The target is a Nudix hydrolase domain-containing protein from the Patescibacteria group, or possibly one domain of it. The binding site lies mainly on its strands and nearby loops, and the binder is a 72-residue minibinder.

Target sequence: MNQSPDLVNEIIWEGKPIRFELYLSSDFSGISGASQVYAFVLDNQNRLLLVSPEDKKWNLPGGTIESGETYLETLKREVYEEAAIVIDEKTAKPFFYQKVLDKNKKNEWVLGTIQIRFVCRMTKQDKFVLDPGGNTKNQIFVPISELSQYLLWGGTTEFIKKNILNFLPE

Starting binder: QVVVVENLEDLSFNELQNIFRMLEAFVKRAREEGDDDEETEEEKKRLKRLAKYLKKSGYPSSPLTLFEEVVQ

Co-folded model of the target and the binder:
Amino acid sequence: MNQSPDLVNEIIWEGKPIRFELYLSSDFSGISGASQVYAFVLDNQNRLLLVSPEDKKWNLPGGTIESGETYLETLKREVYEEAAIVIDEKTAKPFFYQKVLDKNKKNEWVLGTIQIRFVCRMTKQDKFVLDPGGNTKNQIFVPISELSQYLLWGGTTEFIKKNILNFLPE
Amino acid sequence: QVVVVENLEDLSFNELQNIFRMLEAFVKRAREEGDDDEETEEEKKRLKRLAKYLKKSGYPSSPLTLFEEVVQ
Repeated sequence: MNQSPDLVNEIIWEGKPIRFELYLSSDFSGISGASQVYAFVLDNQNRLLLVSPEDKKWNLPGGTIESGETYLETLKREVYEEAAIVIDEKTAKPFFYQKVLDKNKKNEWVLGTIQIRFVCRMTKQDKFVLDPGGNTKNQIFVPISELSQYLLWGGTTEFIKKNILNFLPE
Repeated sequence: QVVVVENLEDLSFNELQNIFRMLEAFVKRAREEGDDDEETEEEKKRLKRLAKYLKKSGYPSSPLTLFEEVVQ
């Protein structure tokens, strides 16, 4: 079934619009061309893991899919690299994906890339050690109700808060 | 619902990385097809400017690593 996006964000950069389309999804099997995986890692109190560099711009853990990795392998690796957290892989489930689109010279929207987002539980947190070459330094768990104080993404943060309770892992 | 953001400083790191990946994909496809037209050069310049912004802003280094691979 073709689906309209659940949220659309646009920016204007250097006179050109760039469009972000967010799609709630319980199944990523039909997606091709995903470049990144991000994690909504929840503790047993449903607090959400956020990470930041030293300047306190909070973000989700995640990053680029490396050659030969499955989505779950990327998810597991990125969360551990940025937070020393071992995810509970059997709880990982789709939440939403995002398409990023640019306009070509013919003024047509062209798909650039797709980013996958999972929700999952954690099993444990090891002692965090700063990764050489990485910028992530801080980790916190925040209640979902307080998320807008940390993720300053406007409508996207409200989209997350509105929908994540329907996607919580058992 | 459409939310328009006019400045890069109002974007999340995830959104900035997403833009970087999109531009990178354009440049890589053009390189593989042997295209060195004006559009390809403009996209390389946009990618370079975004990489400089990300580095100056202190965001994680992942886009900067790929920046060097793409614009070489």

Every structure and binding effect here comes from computation, not measurement. Each variant alters the binder and is compared with the working design, the best so far.

## Variant 1: position 49

Arg49, in the binder's second helix, forms a salt bridge with target Glu14. What happens on changing Arg49 to Tyr?

Result: Predicted affinity barely moves, and Arg49 stays. The tyrosine gives up the salt bridge and lies against target Trp13, so one interaction may offset the other.

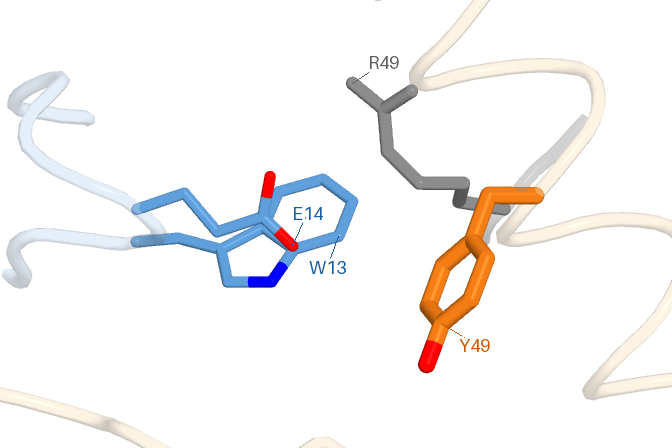
Arg49 to Tyr near target Trp13 and Glu14, with the old side chain gray, the new one orange and target residues blue. Only one of the repeated predictions is pictured each time, with dashes for its possible hydrogen bonds; the discussion ignores those that don't recur across predictions.

## Variant 2: positions 14 and 46

Asn14, in the first helix, touches target Tyr38 and hydrogen-bonds to Asn59. Arg46, in the second, rests on target Trp13 and Lys16 and forms salt bridges with Glu14 and Asp102. How do Asn14 to Ile and Arg46 to Val fare together?

Result: The variant is predicted to bind worse and is dropped. It cannot be placed reliably on the target. Losing polar interactions is a plausible cause, but neither substitution can be singled out.

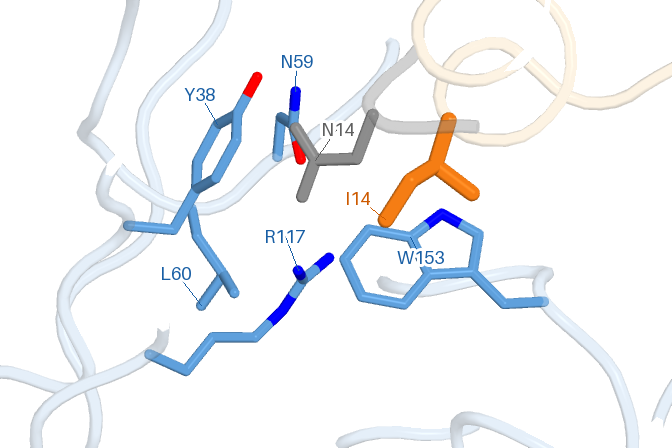
Asn14 to Ile, with target Tyr38, Asn59, Arg117 and Trp153.

## Variant 3: positions 57 and 61

Ser57, in the second helix, has no steady partner, while Ser61, in the following loop, grazes target Gly133 and Asn135. What comes of Ser57 to Lys with Ser61 to Arg?

Result: Predicted affinity increases, and both substitutions enter the working design. Lys57 has no lasting contact either, and Arg61 only brushes target Gly133. Some contacts shift elsewhere, but they do not clearly explain the gain or assign it to either substitution.

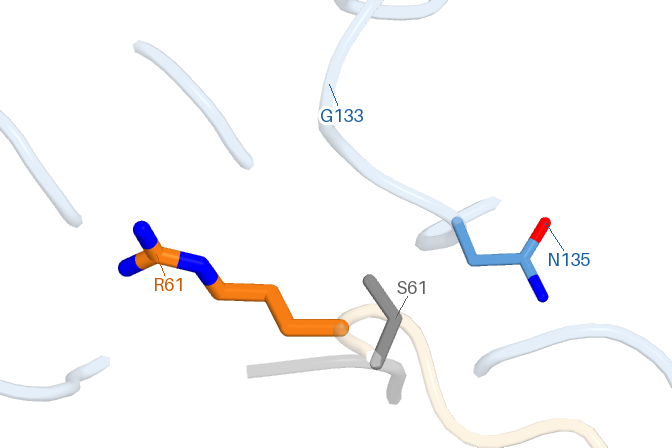
Ser61 to Arg beside target Gly133 and Asn135.

## Variant 4: position 46

Binder Arg46 bridges target Glu14 and Asp102, close to the like-charged Lys16. What does Arg46 to Lys do?

Result: Predicted affinity decreases, so Arg46 stays. The modelled placement is uncertain. Positive charge alone seems insufficient, perhaps because arginine's broad guanidinium group reaches both acids more easily than lysine's single amine.

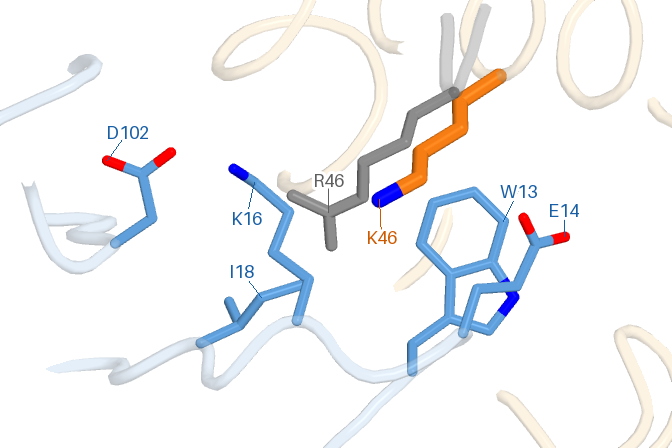
Arg46 to Lys among target Trp13, Glu14, Lys16 and Asp102.

## Variant 5: position 11

Leu11, in the loop before the first helix, sits against target Ile11. What is the effect of Leu11 to Tyr?

Result: This variant is predicted to bind far worse and is discarded. No trustworthy arrangement of the complex emerges. A larger ring with a polar tip may fit poorly where two aliphatic side chains meet.

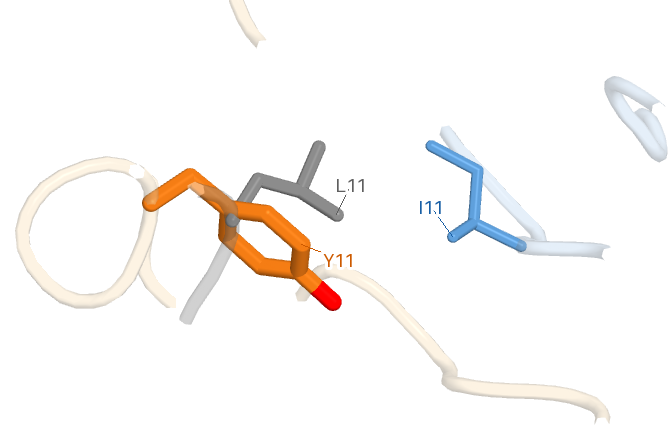
Leu11 to Tyr next to target Ile11.

## Variant 6: position 21

Arg21, in the first helix, leans on target Gln36 and hydrogen-bonds to Thr64. How does the complex respond to Arg21 to Phe?

Result: The variant is predicted to bind better and becomes the working design. Phe21 keeps the Gln36 contact without the hydrogen bond, and binder Pro60 now meets target Pro53. A ring may cover this surface at less cost than a flexible, charged side chain that must shed water.

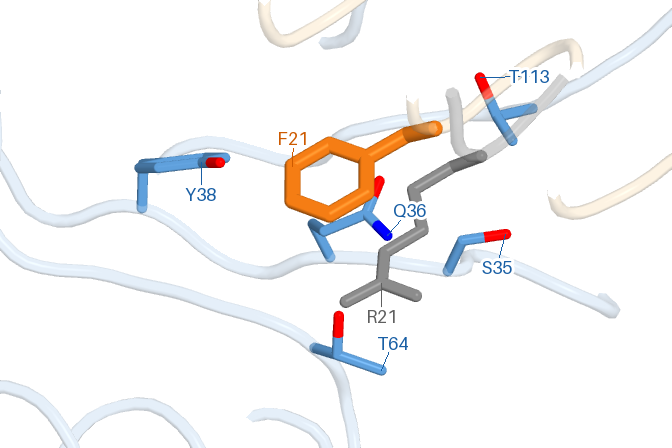
Arg21 to Phe, with target Gln36, Tyr38 and Thr64.

## Variant 7: position 3

Near the binder's N-terminus, Val3 makes backbone hydrogen bonds with target Glu10 and Ile12. Does Val3 to Ile matter?

Result: Predicted affinity is essentially unchanged, and Val3 remains. Isoleucine makes the same bonds, probably because either beta-branched residue suits an extended backbone.

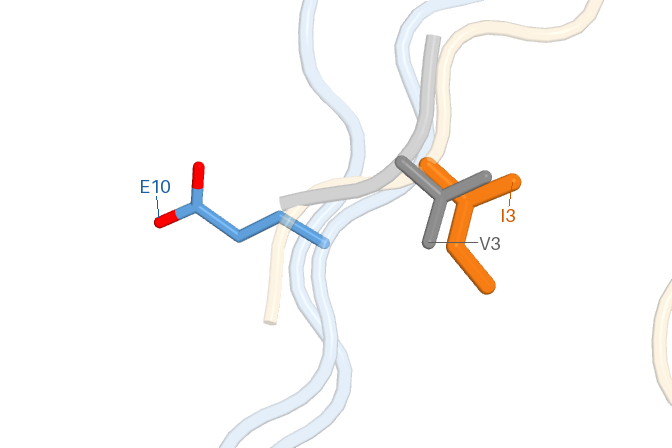
Val3 to Ile alongside target Glu10.

## Variant 8: position 60

Pro60, in the loop after the second helix, touches target Pro53 and Asn135. What follows from Pro60 to Lys?

Result: Predicted affinity falls, so the proline is kept. Lys60 makes a backbone hydrogen bond with target Asn135 but loses proline's packing, and binder Lys57 comes close to the target's own Lys57. A looser loop and charge repulsion could both contribute.

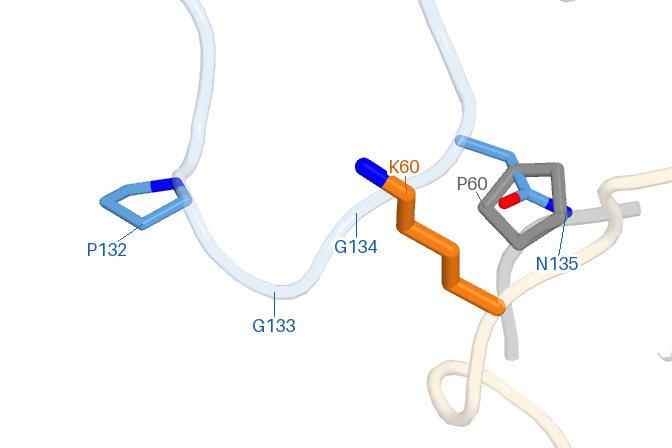
Pro60 to Lys near target Gly133, Gly134 and Asn135, with the old binder laid onto the new pose.

## Variant 9: position 25

Ala25, in the first helix, makes only light contact with target Gly112 and Thr113. What does Ala25 to His change?

Result: Binding is predicted to be about the same, and Ala25 stays. Histidine presses against both residues and hydrogen-bonds to the Gly112 backbone, but binder Arg29 loses its bonds to the backbone of target Leu111 and Gly112. The two side chains appear to compete.

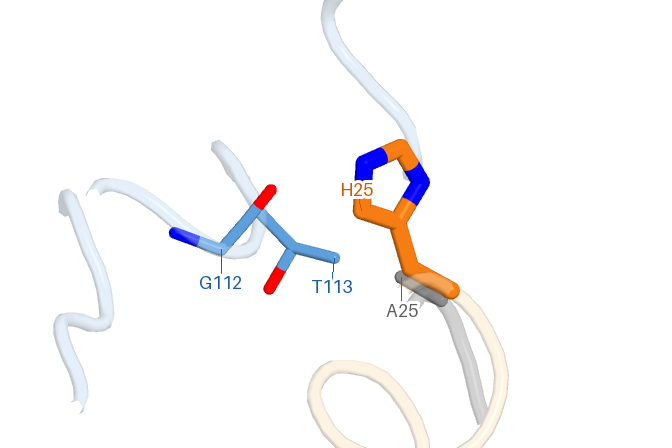
Ala25 to His beside target Gly112 and Thr113.

## Variant 10: position 17

In the working design, Gln17 of the first helix just grazes target Tyr38 and Asn59. Where does Gln17 to Glu lead?

Result: Predicted affinity increases, and Glu17 is carried forward. It rests on Tyr38 and hydrogen-bonds to both residues, probably because a carboxylate is a stronger acceptor than an amide. Binder Arg61 also gains bonds to the backbone of target Leu60 and Gly62.

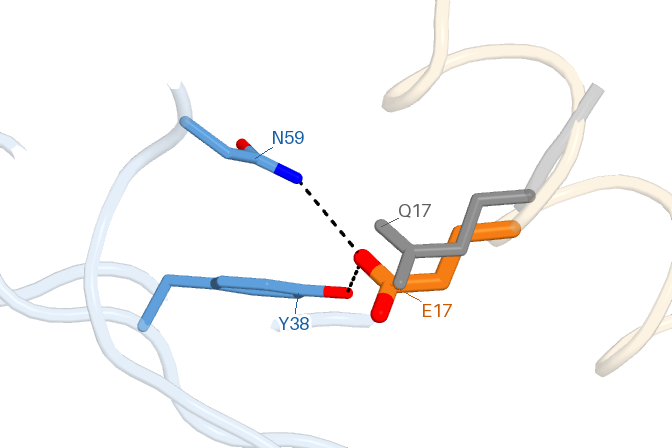
Gln17 to Glu with target Tyr38 and Asn59.

## Variant 11: positions 25 and 63

Binder Ala25 brushes target Gly112 and Thr113, while Pro63, in the C-terminal loop, has no steady partner. What happens with Ala25 to Lys plus Pro63 to Met?

Result: The pair is predicted to bind worse, and neither is kept. Like histidine, Lys25 bonds to the target's Gly112 backbone while binder Arg29 loses its hold there. Met63 finds no partner. Histidine made a similar trade without penalty, so the cause could be lysine's charge, the lost proline, or both.

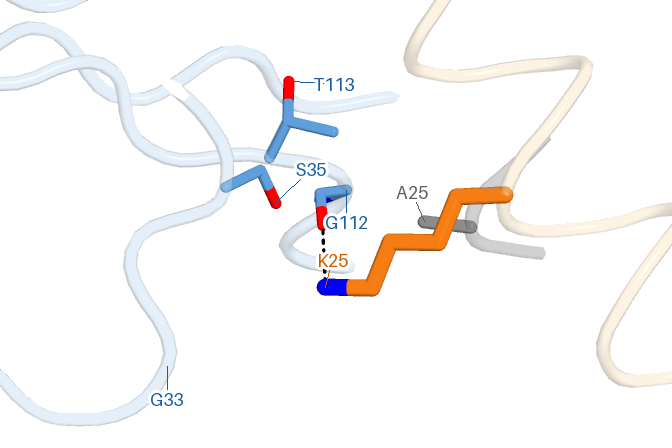
Ala25 to Lys near target Gly112 and Thr113.

## Variant 12: position 12

Ser12, just before the first helix, lightly touches target Leu152 and Trp153. How does Ser12 to Met fare?

Result: Predicted affinity decreases sharply, and Ser12 stays. Methionine packs against both hydrophobic residues, so the contacts do not explain the drop. Serine often caps the start of a helix, and losing that role may outweigh the added packing.

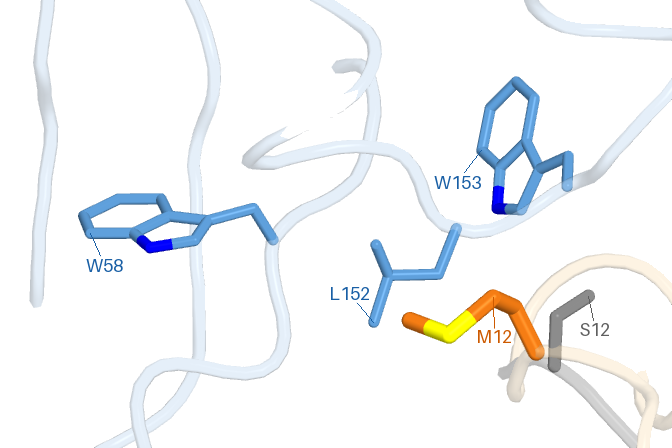
Ser12 to Met with target Trp58, Leu152 and Trp153.

## Variant 13: position 46

Besides its salt bridges and packing, binder Arg46 now hydrogen-bonds to the backbone of target Trp13. What is the consequence of Arg46 to Gln?

Result: The variant is predicted to bind worse and is set aside. Gln46 still touches Trp13, but the hydrogen bond and both salt bridges disappear. Taken with the lysine result, this suggests that the position needs arginine's shape as well as its charge.

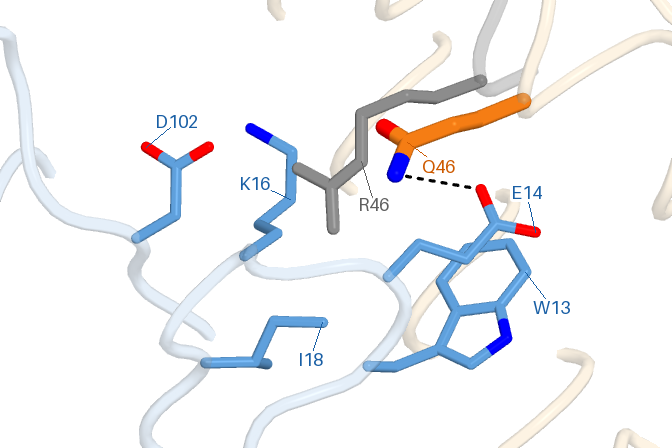
Arg46 to Gln among target Trp13, Glu14, Lys16 and Asp102.

## Variant 14: positions 15 and 18

In the first helix, Glu15 skims target Phe20, and Asn18 hydrogen-bonds to target Gln98. What do Glu15 to Gln and Asn18 to Gly do together?

Result: Predicted affinity decreases, and both original residues stay. Gln15 settles against Phe20, Gly18 loses the Gln98 bond, and binder Phe26 leaves target Asp102, Val110 and Leu111. Glycine may loosen the helix, though the two effects cannot be separated.

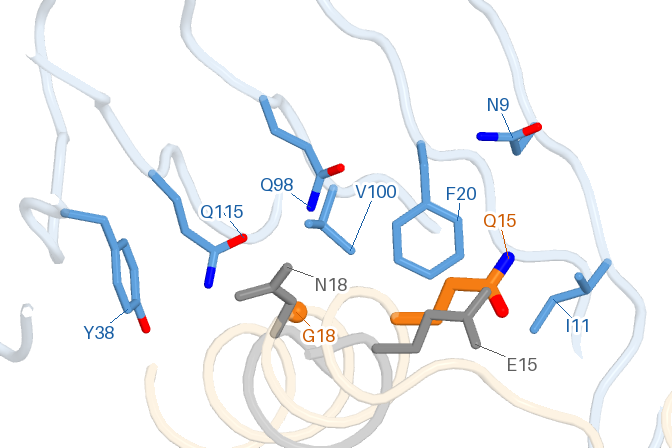
Asn18 to Gly and Glu15 to Gln, with target Phe20, Gln98, Val100 and Gln115.

## Variant 15: position 15

Binder Glu15 has only that faint contact with target Phe20. What about Glu15 to Tyr?

Result: This variant is predicted to bind worse and is not adopted. Tyr15 lies against Phe20, but binder Val5 loses target Ile11, and binder Arg46 loses its bond to the Trp13 backbone. Both replacements at position 15 also remove a negative charge, which may help stabilize the start of the helix.

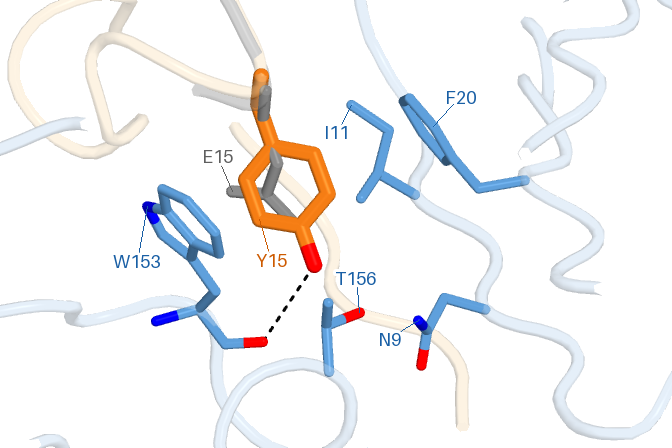
Glu15 to Tyr near target Ile11 and Phe20.

## What the target wants

The best design is variant 10, which carries Gln17 to Glu, Arg21 to Phe, Ser57 to Lys and Ser61 to Arg. It is predicted to bind far better than the starting binder, with a confidently modelled interface.

Final binder: QVVVVENLEDLSFNELENIFFMLEAFVKRAREEGDDDEETEEEKKRLKRLAKYLKKKGYPRSPLTLFEEVVQ

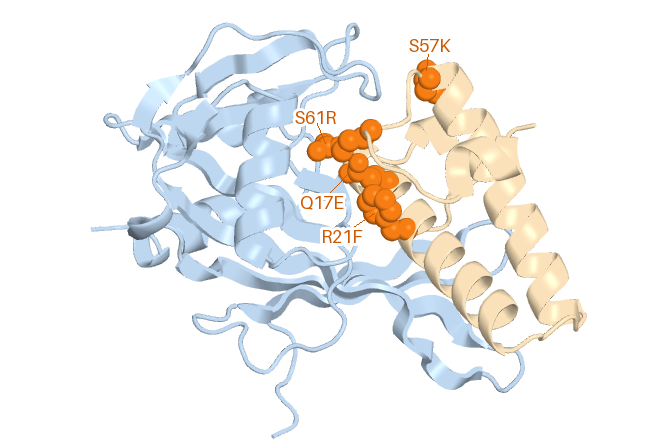
The final complex, with the target pale blue, the binder pale orange and side chains that differ from the start as orange spheres.

The predictions favor an extended N-terminus whose Val3 and Val5 pair with the target's backbone at Glu10 and Ile12. Hydrophobic binder residues Leu8, Ile19, Met22, Leu23 and Phe26 cover the target surface around Trp13, Ile18, Val100 and Leu111. The first helix does best with glutamate at 17, facing target Tyr38 and Asn59, and phenylalanine at 21, against Gln36.

They also favor arginine at 46, between target Glu14 and Asp102. Lys57 and Arg61 are supported only as a pair, although Arg61 ends up in a salt bridge with target Glu82. Positions 3, 25 and 49 tolerate isoleucine, histidine and tyrosine, respectively, without gain.

The predictions argue against replacing Arg46, putting bulky side chains at 11, 12 or 15, or exchanging Pro60 for lysine. Added packing alone is an unreliable guide here, especially where it disturbs existing contacts.